Scientist: The target is ribosomal RNA small subunit methyltransferase H from the Terrabacteria group, possibly one domain of it: MFKHKTVLLNETVDMLNIKEDGLYVDCTLGGGGHSSLILSKLNKGHLYCFDQDDEAIVSANEKLAKISDHFTIIHANFKDIKKELAARGIFKVDGIIYDLGVSSPQFDHADRGFSYRENARLDMRMNRRQSLTAYDVVNKYSYEKLIGILFKYGEEKFSKSIARHIERERKIKPIETTFELSEIIRKAIPARARRTGGHPAKRTFQAIRIEVNDELNVFEKSLHDALSLLNVGGRIAVITFHSLEDKIAKYTFNEVSNQKELPKQIAVIPDYLKPSFIKVNRKPILASEEELENNHRSHSAKLRVIERIKEDEKK

The starting minibinder is: DDEDDFDALFDAFQDAYLDKSPASIGRFRAAAREDPRGLRIFYDIFGDFFDELGLDDIDFDALLRR

Modelled complex:
């Protein structure tokens, strides 16, 4: 069983204002860190947890069952949050959490190819039932499409060089493993650039993972659905780990919390024209100095929280 | 070849995206007008970024018909 420290654990759960009789959703169950703390604060309430990974679900179920039986694990992609909750008669909840770092290689280290630090076949599927794998992206995508995902999802300055090296190597023989790919990437980046950054393969592996799992679109759809699921006073907490995720969270929250432009003739804004949501924190919450020392994953983590303050009205 | 044409267009785009100056954006506009076939492929991949650079005034329908 793979262990991973939970990022921003207390900060995130504290910001949800857990009510003992409330309904909560963990969209990213993973190892069950946030879910365990939420569940420990419930008495008559219930926790719904999403994960696509069979191994994560088994492990987390054992962990949560030691705390209480007031939880349900939903084996589904969180893009289907609204559909899956509706199938269970749930149409409104009091809090929702996303830890986007959990949706990555928390429970895959040797056999799924998420890490450049361990050799494995190029896979990177969070959902083992889907057809698209990292092998397909690396060996079958056009040169131009490779540049596209490296630039867009990896924010990679050397996207052209990396795509060219991949193309050259795969013409000789297919690129099959994470170590083969990592070495190709390393050779494509100038030595000076390698000395000042993180691991040279990090951005490329991130880009391929995002492409294989449609991670940004899945998150954006889910977040919009999550906003519609909140009771008044309910909150959504999102932990993001890179600028692309943060941009989605920030834009989505601004979209529903900003006051619309109104004609100057309106002296008092009618309640139905006021926004239905308010940002609980305007600036992201970052990991404490103590957490940064003890959890390297927390370095890039940003917590944003929004609250529903009224129901949407008709006219 | 087609990859060399794409490379040149991507280089101009990347420079414009990182620099964001009118001069660098103008160089991308010029490169795009010189390579309508390359622009079609490029737009399919990077079109989402054009608003950030003020490129929404490029007549892509005319360029794609070539």
């Amino acid at each position: 069983m793979f262990k991973h420290k939970t990022v921003l654990l207390n900060e995130t759960v504290d910001m949800l204002n857990i009510k003992e009789d409330g309904l909560y959703v963990d969209c990213t169950l993973g190892g069950g860190g946030h879910s365990s703390l939420i569940l420990s604060k419930l008495n008559k309430g219930h926790l719904y947890c999403f994960d696509q990974d069979d191994e994560a679900i088994v492990s987390a179920n054992e962990k949560l069952a030691k705390i209480s039986d007031h939880f349900t694990i939903i084996h589904a992609n969180f893009k289907d949050i609204k559909k899956e909750l509706a199938a269970r008669g749930i149409f409104k909840v009091d809090g929702i959490i996303y830890d986007l770092g959990v949706s990555s290689p928390q429970f895959d280290h040797a056999d799924r190819g998420f890490s450049y630090r361990e050799n494995a076949r190029l896979d990177m599927r969070m959902n083992r039932r889907q057809s698209l794998t990292a092998y397909d992206v690396v060996n079958k995508y056009s040169y131009e499409k490779l540049i596209g995902i490296l630039f867009k999802y990896g924010e990679e300055k050397f996207s052209k060089s990396i795509a060219r090296h991949i193309e050259r190597e795969r013409k000789i023989k297919p690129i099959e493993t994470t170590f083969e790919l990592s070495e190709i990437i390393r050779k494509a980046i100038p030595a000076r650039a390698r000395r000042t950054g993180g691991h040279p393969a990090k951005r490329t592996f991130q880009a391929i993972r995002i492409e294989v799992n449609d991670e940004l679109n899945v998150f954006e759809k889910s977040l919009h659905d999550a906003l519609s699921l909140l009771n008044v006073g309910g909150r959504i907490a999102v932990i993001t780990f890179h600028s692309l995720e943060d941009k989605i969270a920030k834009y989505t929250f601004n979209e529903v919390s900003n006051q619309k432009e109104l004609p100057k003739q309106i002296a008092v804004i009618p309640d139905y024209l006021k926004p239905s949501f308010i940002k609980v924190n305007r600036k992201p919450i970052l990991a404490s100095e103590e957490e940064l020392e003890n959890n390297h994953r927390s370095h890039s983590a940003k917590l944003r929280v929004i609250e529903r303050i009224k129901e949407d009205e008709k006219k | 070849d087609d990859e060399d044409d794409f490379d040149a267009l991507f280089d101009a785009f990347q420079d414009a995206y990182l620099d964001k100056s009118p001069a660098s954006i103008g160089r991308f506009r010029a490169a795009a007008r010189e390579d309508p076939r390359g622009l079609r492929i490029f737009y399919d991949i990077f079109g989402d970024f054009f608003d950030e650079l003020g490129l929404d005034d490029i007549d892509f329908d005319a360029l794609l018909r070539r």

Every structure and effect we discuss is computed rather than measured.

Should I expect I45D to boost binding?

Colleague: No, expect a steep decline. The binder's Ile45, in helix 3, rests against the target's Glu144 and hydrogen-bonds through its backbone to Lys152. With aspartate, no reliable complex is predicted, plausibly because an acid now faces another acid.

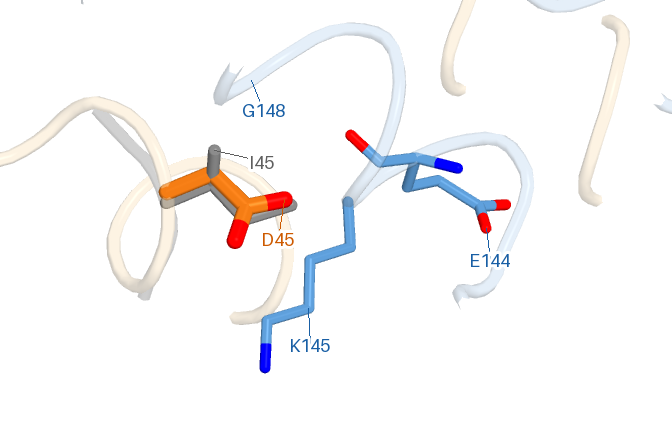
I45D is laid onto the earlier pose near target Glu144, Lys145 and Gly148, with the old side chain gray, the new one orange and target residues blue. Only one of the repeated predictions is pictured each time, with dashes for its possible hydrogen bonds; the text counts only contacts that most of the models share.

Scientist: Does the E3D, F6L mutant enhance predicted binding?

Colleague: No, it greatly reduces it. In binder helix 1, Glu3 touches the target's Tyr143 and salt-bridges to Arg164, while Phe6 lies against target Glu144 and Ile147. The mutant has no dependable pose. The shorter side chains may not reach, but I cannot separate their effects.

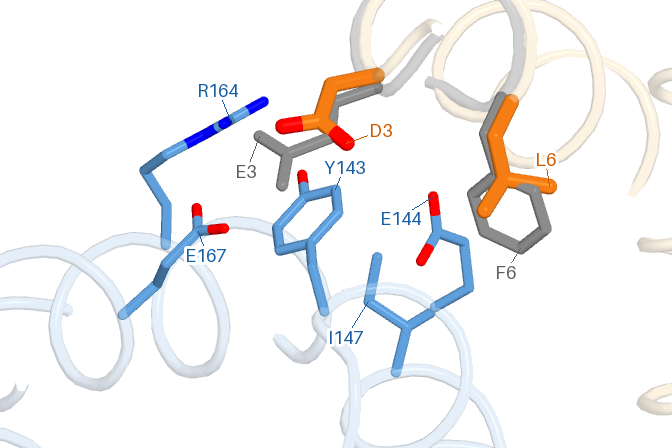
E3D and F6L are laid onto the earlier pose near target Tyr143, Glu144, Ile147 and Arg164.

Scientist: Is E3V tolerated without loss of affinity?

Colleague: Yes, predicted affinity is about the same, so the starting design remains the incumbent. Valine still touches the target's Tyr143. It loses both the attraction to Arg164 and the repulsion from Glu167, which may cancel out.

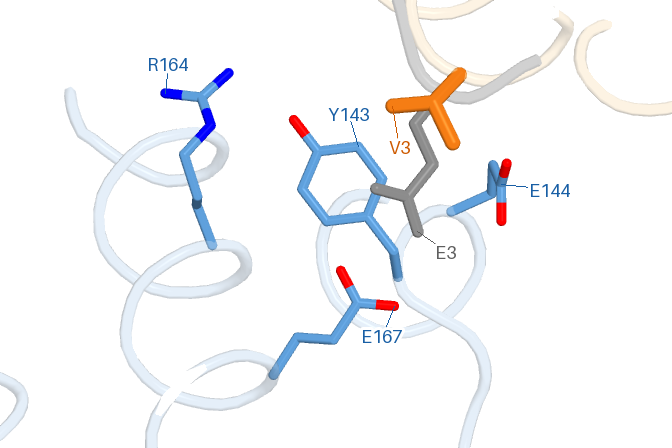
E3V is shown with target Tyr143, Arg164 and Glu167.

Scientist: Up, down or flat: how does F6Y affect modelled binding?

Colleague: Far down. Tyrosine adds only a hydroxyl to the ring that meets the target's Glu144 and Ile147, yet no convincing complex emerges. There may be no room or hydrogen-bond partner for that group.

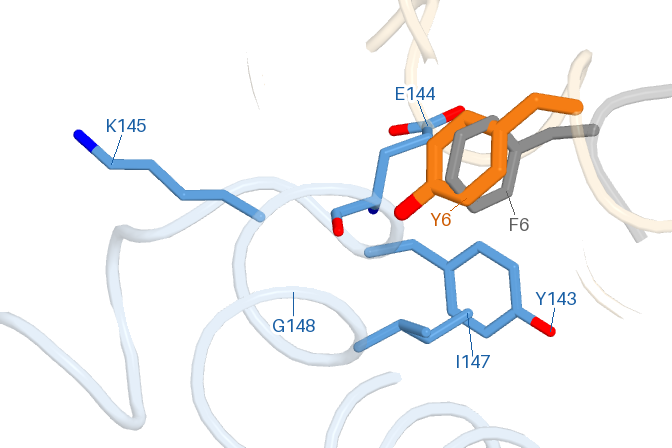
F6Y is laid onto the earlier pose near target Glu144, Ile147 and Gly148.

Scientist: Take D7V with F13T: better binder, worse or equivalent?

Colleague: Predicted to be much worse, with no trustworthy pose. In helix 1, the binder's Asp7 hydrogen-bonds to target Tyr143, touches Lys160 and salt-bridges to Arg164. The binder's Phe13 leans on target Phe151. Losing either the polar network or the aromatic contact could be responsible.

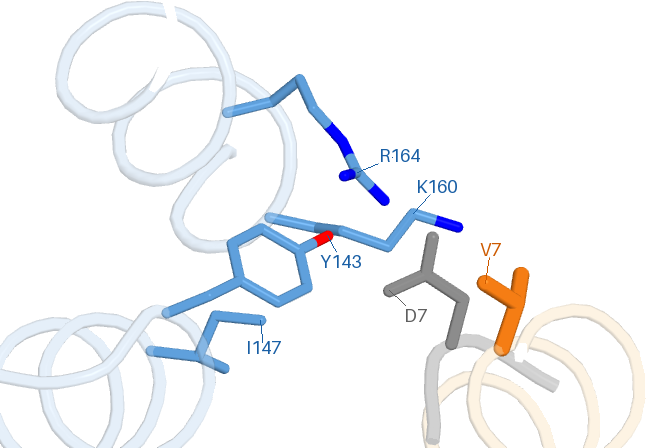
D7V is laid onto the earlier pose near target Tyr143, Lys160 and Arg164.

Scientist: Does E3K with Y17W make the binder stick better?

Colleague: Yes, predicted binding improves, and this mutant becomes the incumbent. The binder's Lys3 stays on target Tyr143 and trades the Arg164 salt bridge for one with Glu167, formerly a like-charged neighbour, though it now sits near Lys171. Further along helix 1, Trp17 meets target Phe151 as tyrosine does. Better charge pairing or a broader ring could help, but neither mutation is seen alone.

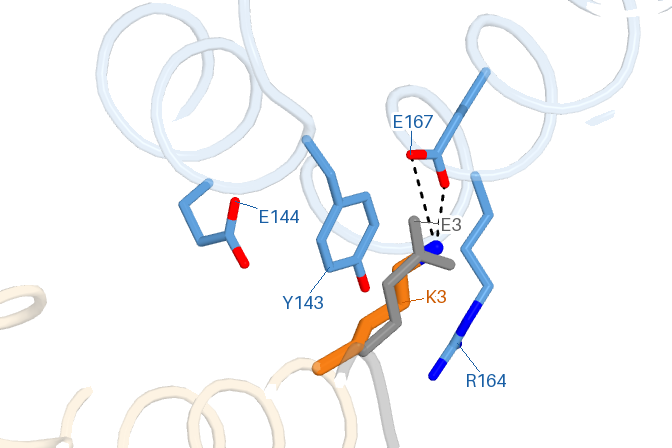
E3K is shown with target Tyr143, Arg164 and Glu167.

Scientist: Should I expect a boost from E52A?

Colleague: No, expect little change, and the incumbent stays. Its loop residue Glu52 only grazes the target's Lys247, and alanine makes no lasting contact, so there seems little to lose.

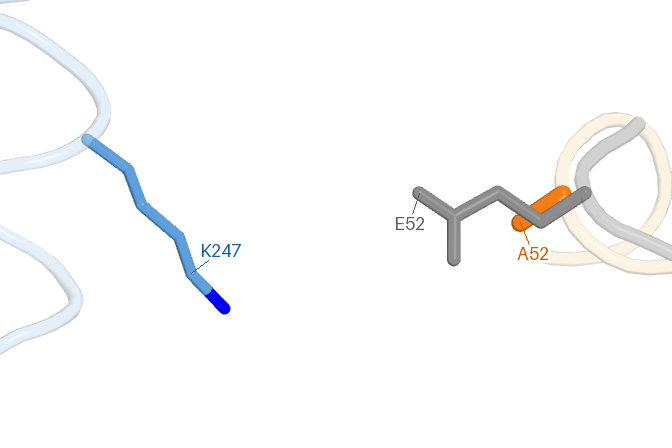
E52A is shown with target Lys247.

Scientist: Does F49Y enhance binding?

Colleague: Yes, it does in the prediction, and it is carried forward. The binder's loop residue Phe49 touches target Phe151, Lys152 and Leu244, whereas tyrosine keeps only Lys152. Those contacts do not explain the gain.

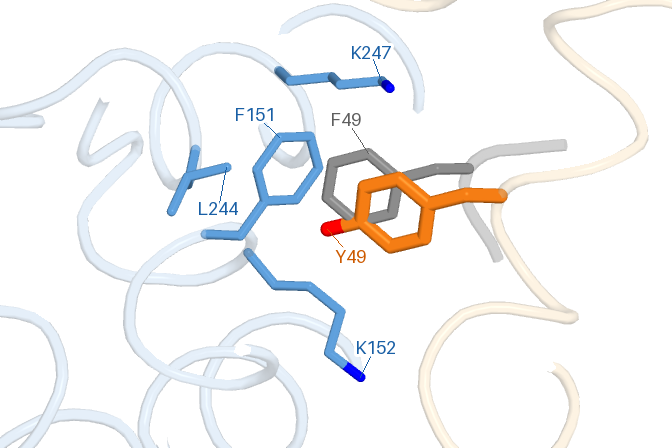
F49Y is shown with target Phe151, Lys152 and Leu244.

Scientist: Is K3Q tolerated without losing affinity?

Colleague: Yes, computed affinity is roughly unchanged, and the incumbent keeps Lys3. Glutamine holds on to the target's Tyr143 and replaces the Glu167 salt bridge with a hydrogen bond. Relief from the like charge of target Lys171 may compensate.

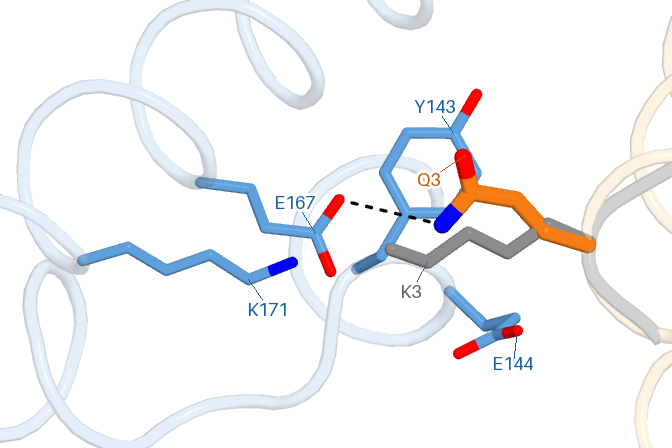
K3Q is shown with target Tyr143, Glu167 and Lys171.

Scientist: Does F46A send binding up, down or leave it flat?

Colleague: Predicted binding goes sharply down. In helix 3, the binder's Phe46 covers target Gly148, Phe151 and Lys152, but alanine reaches only Lys152. Glycine has no side chain, so it probably leaves a hollow for the ring to fill. Elsewhere, binder Gln14 loses its packing with target Phe151, binder Ile45 picks up target Lys145 and Gly148, and binder Tyr49 hydrogen-bonds to the backbone of target Lys152. The new contacts apparently cannot replace the ring.

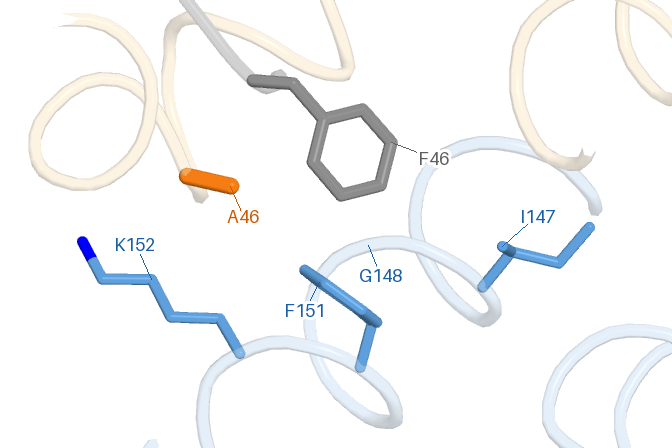
F46A is shown with target Gly148, Phe151 and Lys152.

Scientist: How about F10M: better, worse or equivalent?

Colleague: A worse binder, as modelled. The binder's Phe10, in helix 1, sits among target Ile147, Phe151 and Lys160. Methionine touches the same residues, so the contacts alone give no reason. A flat, rigid ring may fit more snugly than a flexible chain.

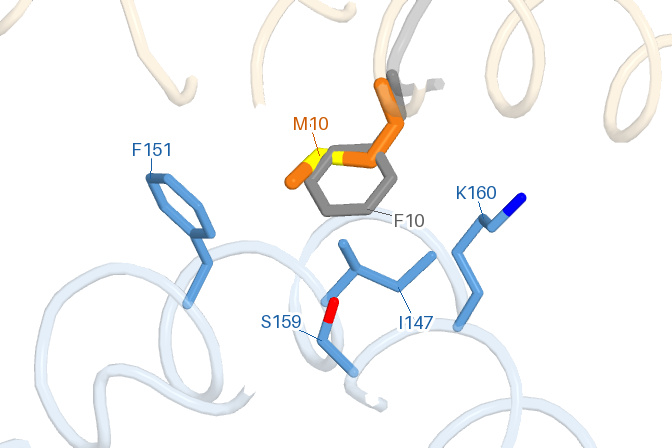
F10M is shown with target Ile147, Phe151 and Lys160.

Scientist: In your view, does D7W make the binder stick better?

Colleague: No, predicted binding is far worse, and the binder's placement becomes uncertain. Tryptophan is bulky and lacks the carboxylate that links the binder's Asp7 to target Tyr143 and Arg164. This site appears to prefer a small acid.

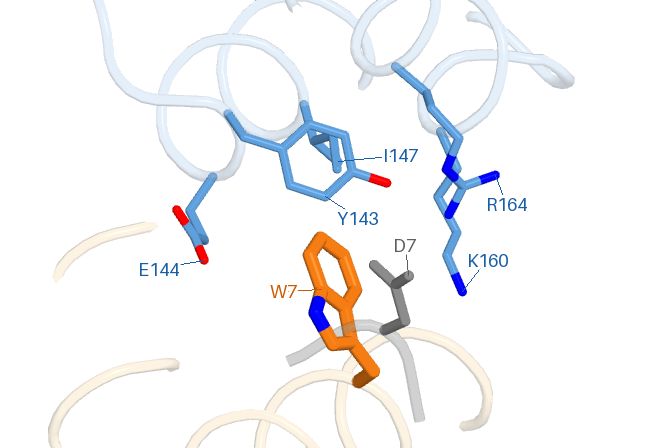
D7W is shown with target Tyr143, Lys160 and Arg164.

Scientist: Should I expect F10N with F46D to boost binding?

Colleague: No, expect a large decline, with no credible complex. Both binder rings lie against the target's Phe151, and small polar replacements probably suit that nonpolar surface poorly. Their separate shares are unknown.

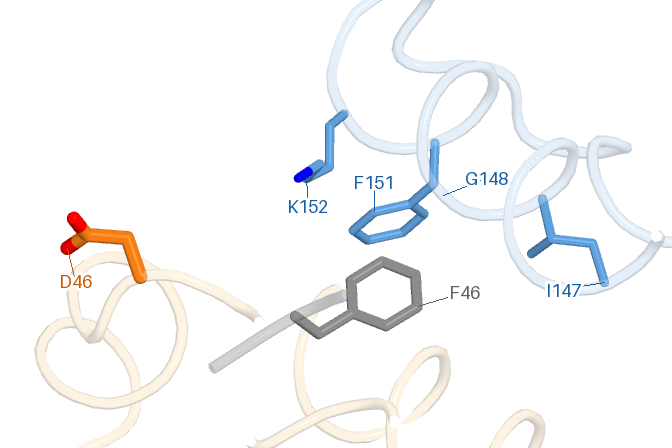
F46D is laid onto the earlier pose near target Ile147, Gly148, Phe151 and Lys152.

Scientist: Does the Y49V mutant enhance binding?

Colleague: Yes, modelled binding improves, making it the incumbent. Valine touches the target's Lys152 just as tyrosine does, so the reason is unclear. This loop position evidently needs no aromatic ring.

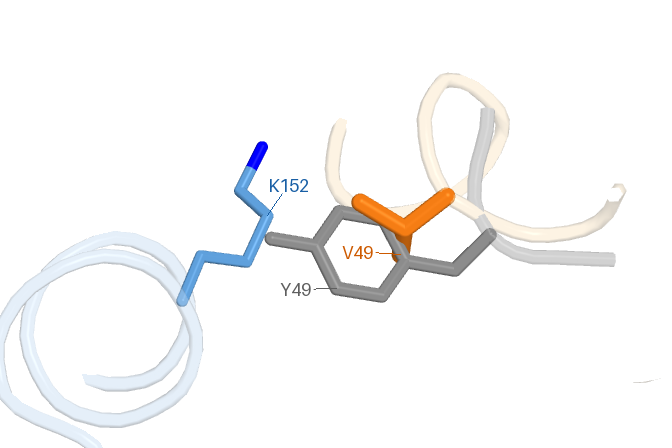
Y49V is shown with target Lys152.

Scientist: Is F6M tolerated without loss of affinity?

Colleague: No, much of the predicted affinity is lost. Methionine keeps contact with the target's Glu144 but loses Ile147. Together with F6Y, this suggests a site closely matched to phenylalanine's shape and nonpolar character.

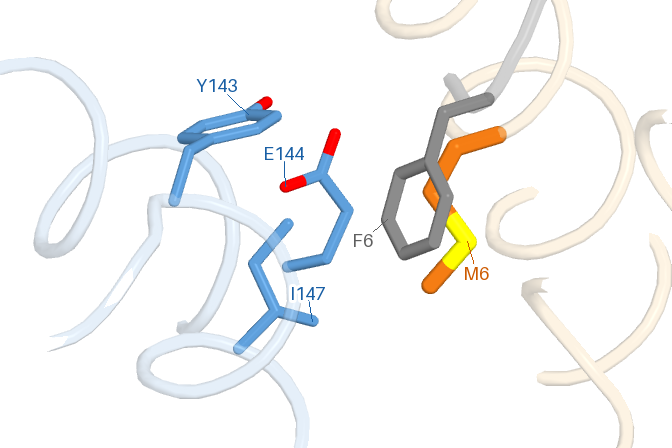
F6M is shown with target Tyr143, Glu144 and Ile147.

Scientist: Up, down or flat for F10I with F46Y?

Colleague: Far down in the prediction, with no reliable pose. Both of these binder phenylalanines meet target Ile147 and Phe151 in the incumbent. A branched chain at 10 or an added hydroxyl at 46 might spoil the fit, and I cannot say which matters more.

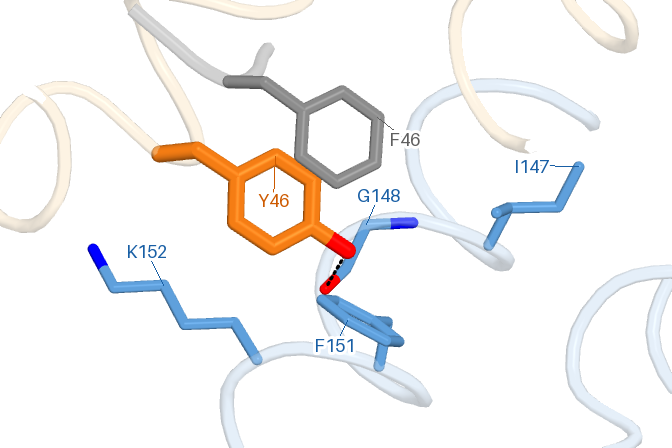
F46Y is shown with target Ile147, Gly148, Phe151 and Lys152.

Scientist: Does K3L with D11N help the binder stick?

Colleague: No, computed binding is worse. Leucine keeps contact with the target's Tyr143 but loses the Glu167 salt bridge. At binder position 11 in helix 1, the salt bridge to target Lys160 becomes a hydrogen bond. The tolerance of position 3 makes me suspect D11N, but no mutant isolates it.

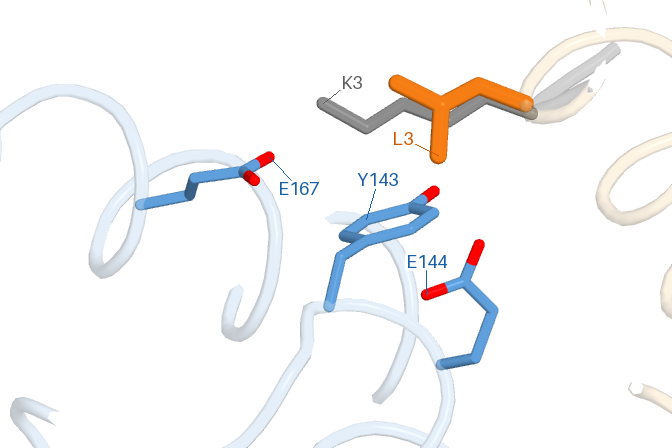
K3L is shown with target Tyr143, Glu144 and Glu167.

Scientist: Which design is best overall?

Colleague: The incumbent carrying E3K, Y17W and F49V, the last reached by way of tyrosine. It is predicted to bind far better than the start, with a confidently modelled interface: DDKDDFDALFDAFQDAWLDKSPASIGRFRAAAREDPRGLRIFYDIFGDVFDELGLDDIDFDALLRR

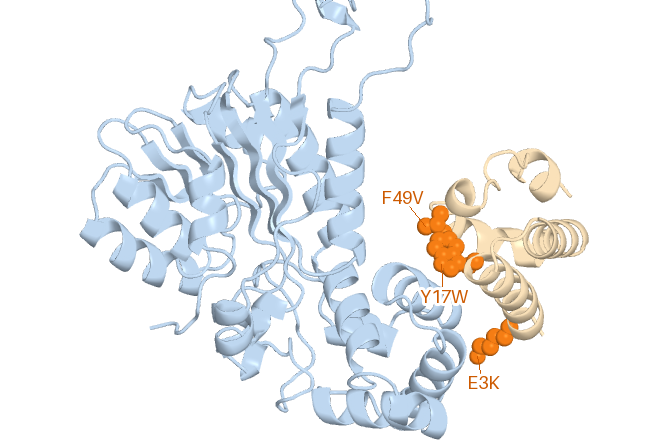
The whole final complex shows the target in pale blue, the binder in pale orange and the side chains changed from the start as orange spheres.

Scientist: What does this target want from a binder?

Colleague: The predictions favor phenylalanines at binder positions 6, 10 and 46, covering the target helix around Ile147, Gly148 and Phe151. The binder's Phe13, Gln14 and Trp17 also surround Phe151, though their individual worth is unknown. Beside this core, the predictions favor binder Ile45 against target Glu144, binder Asp7 facing target Tyr143 and Arg164, and probably an acid at 11 for target Lys160.

The edges are more forgiving. Binder position 3 accepts several kinds of side chain, 52 can lose its charge, and valine does best of those tried at 49. The predictions argue against an acid at 45, bulk in place of Asp7, and replacing the core phenylalanines, even with side chains as similar as methionine or tyrosine.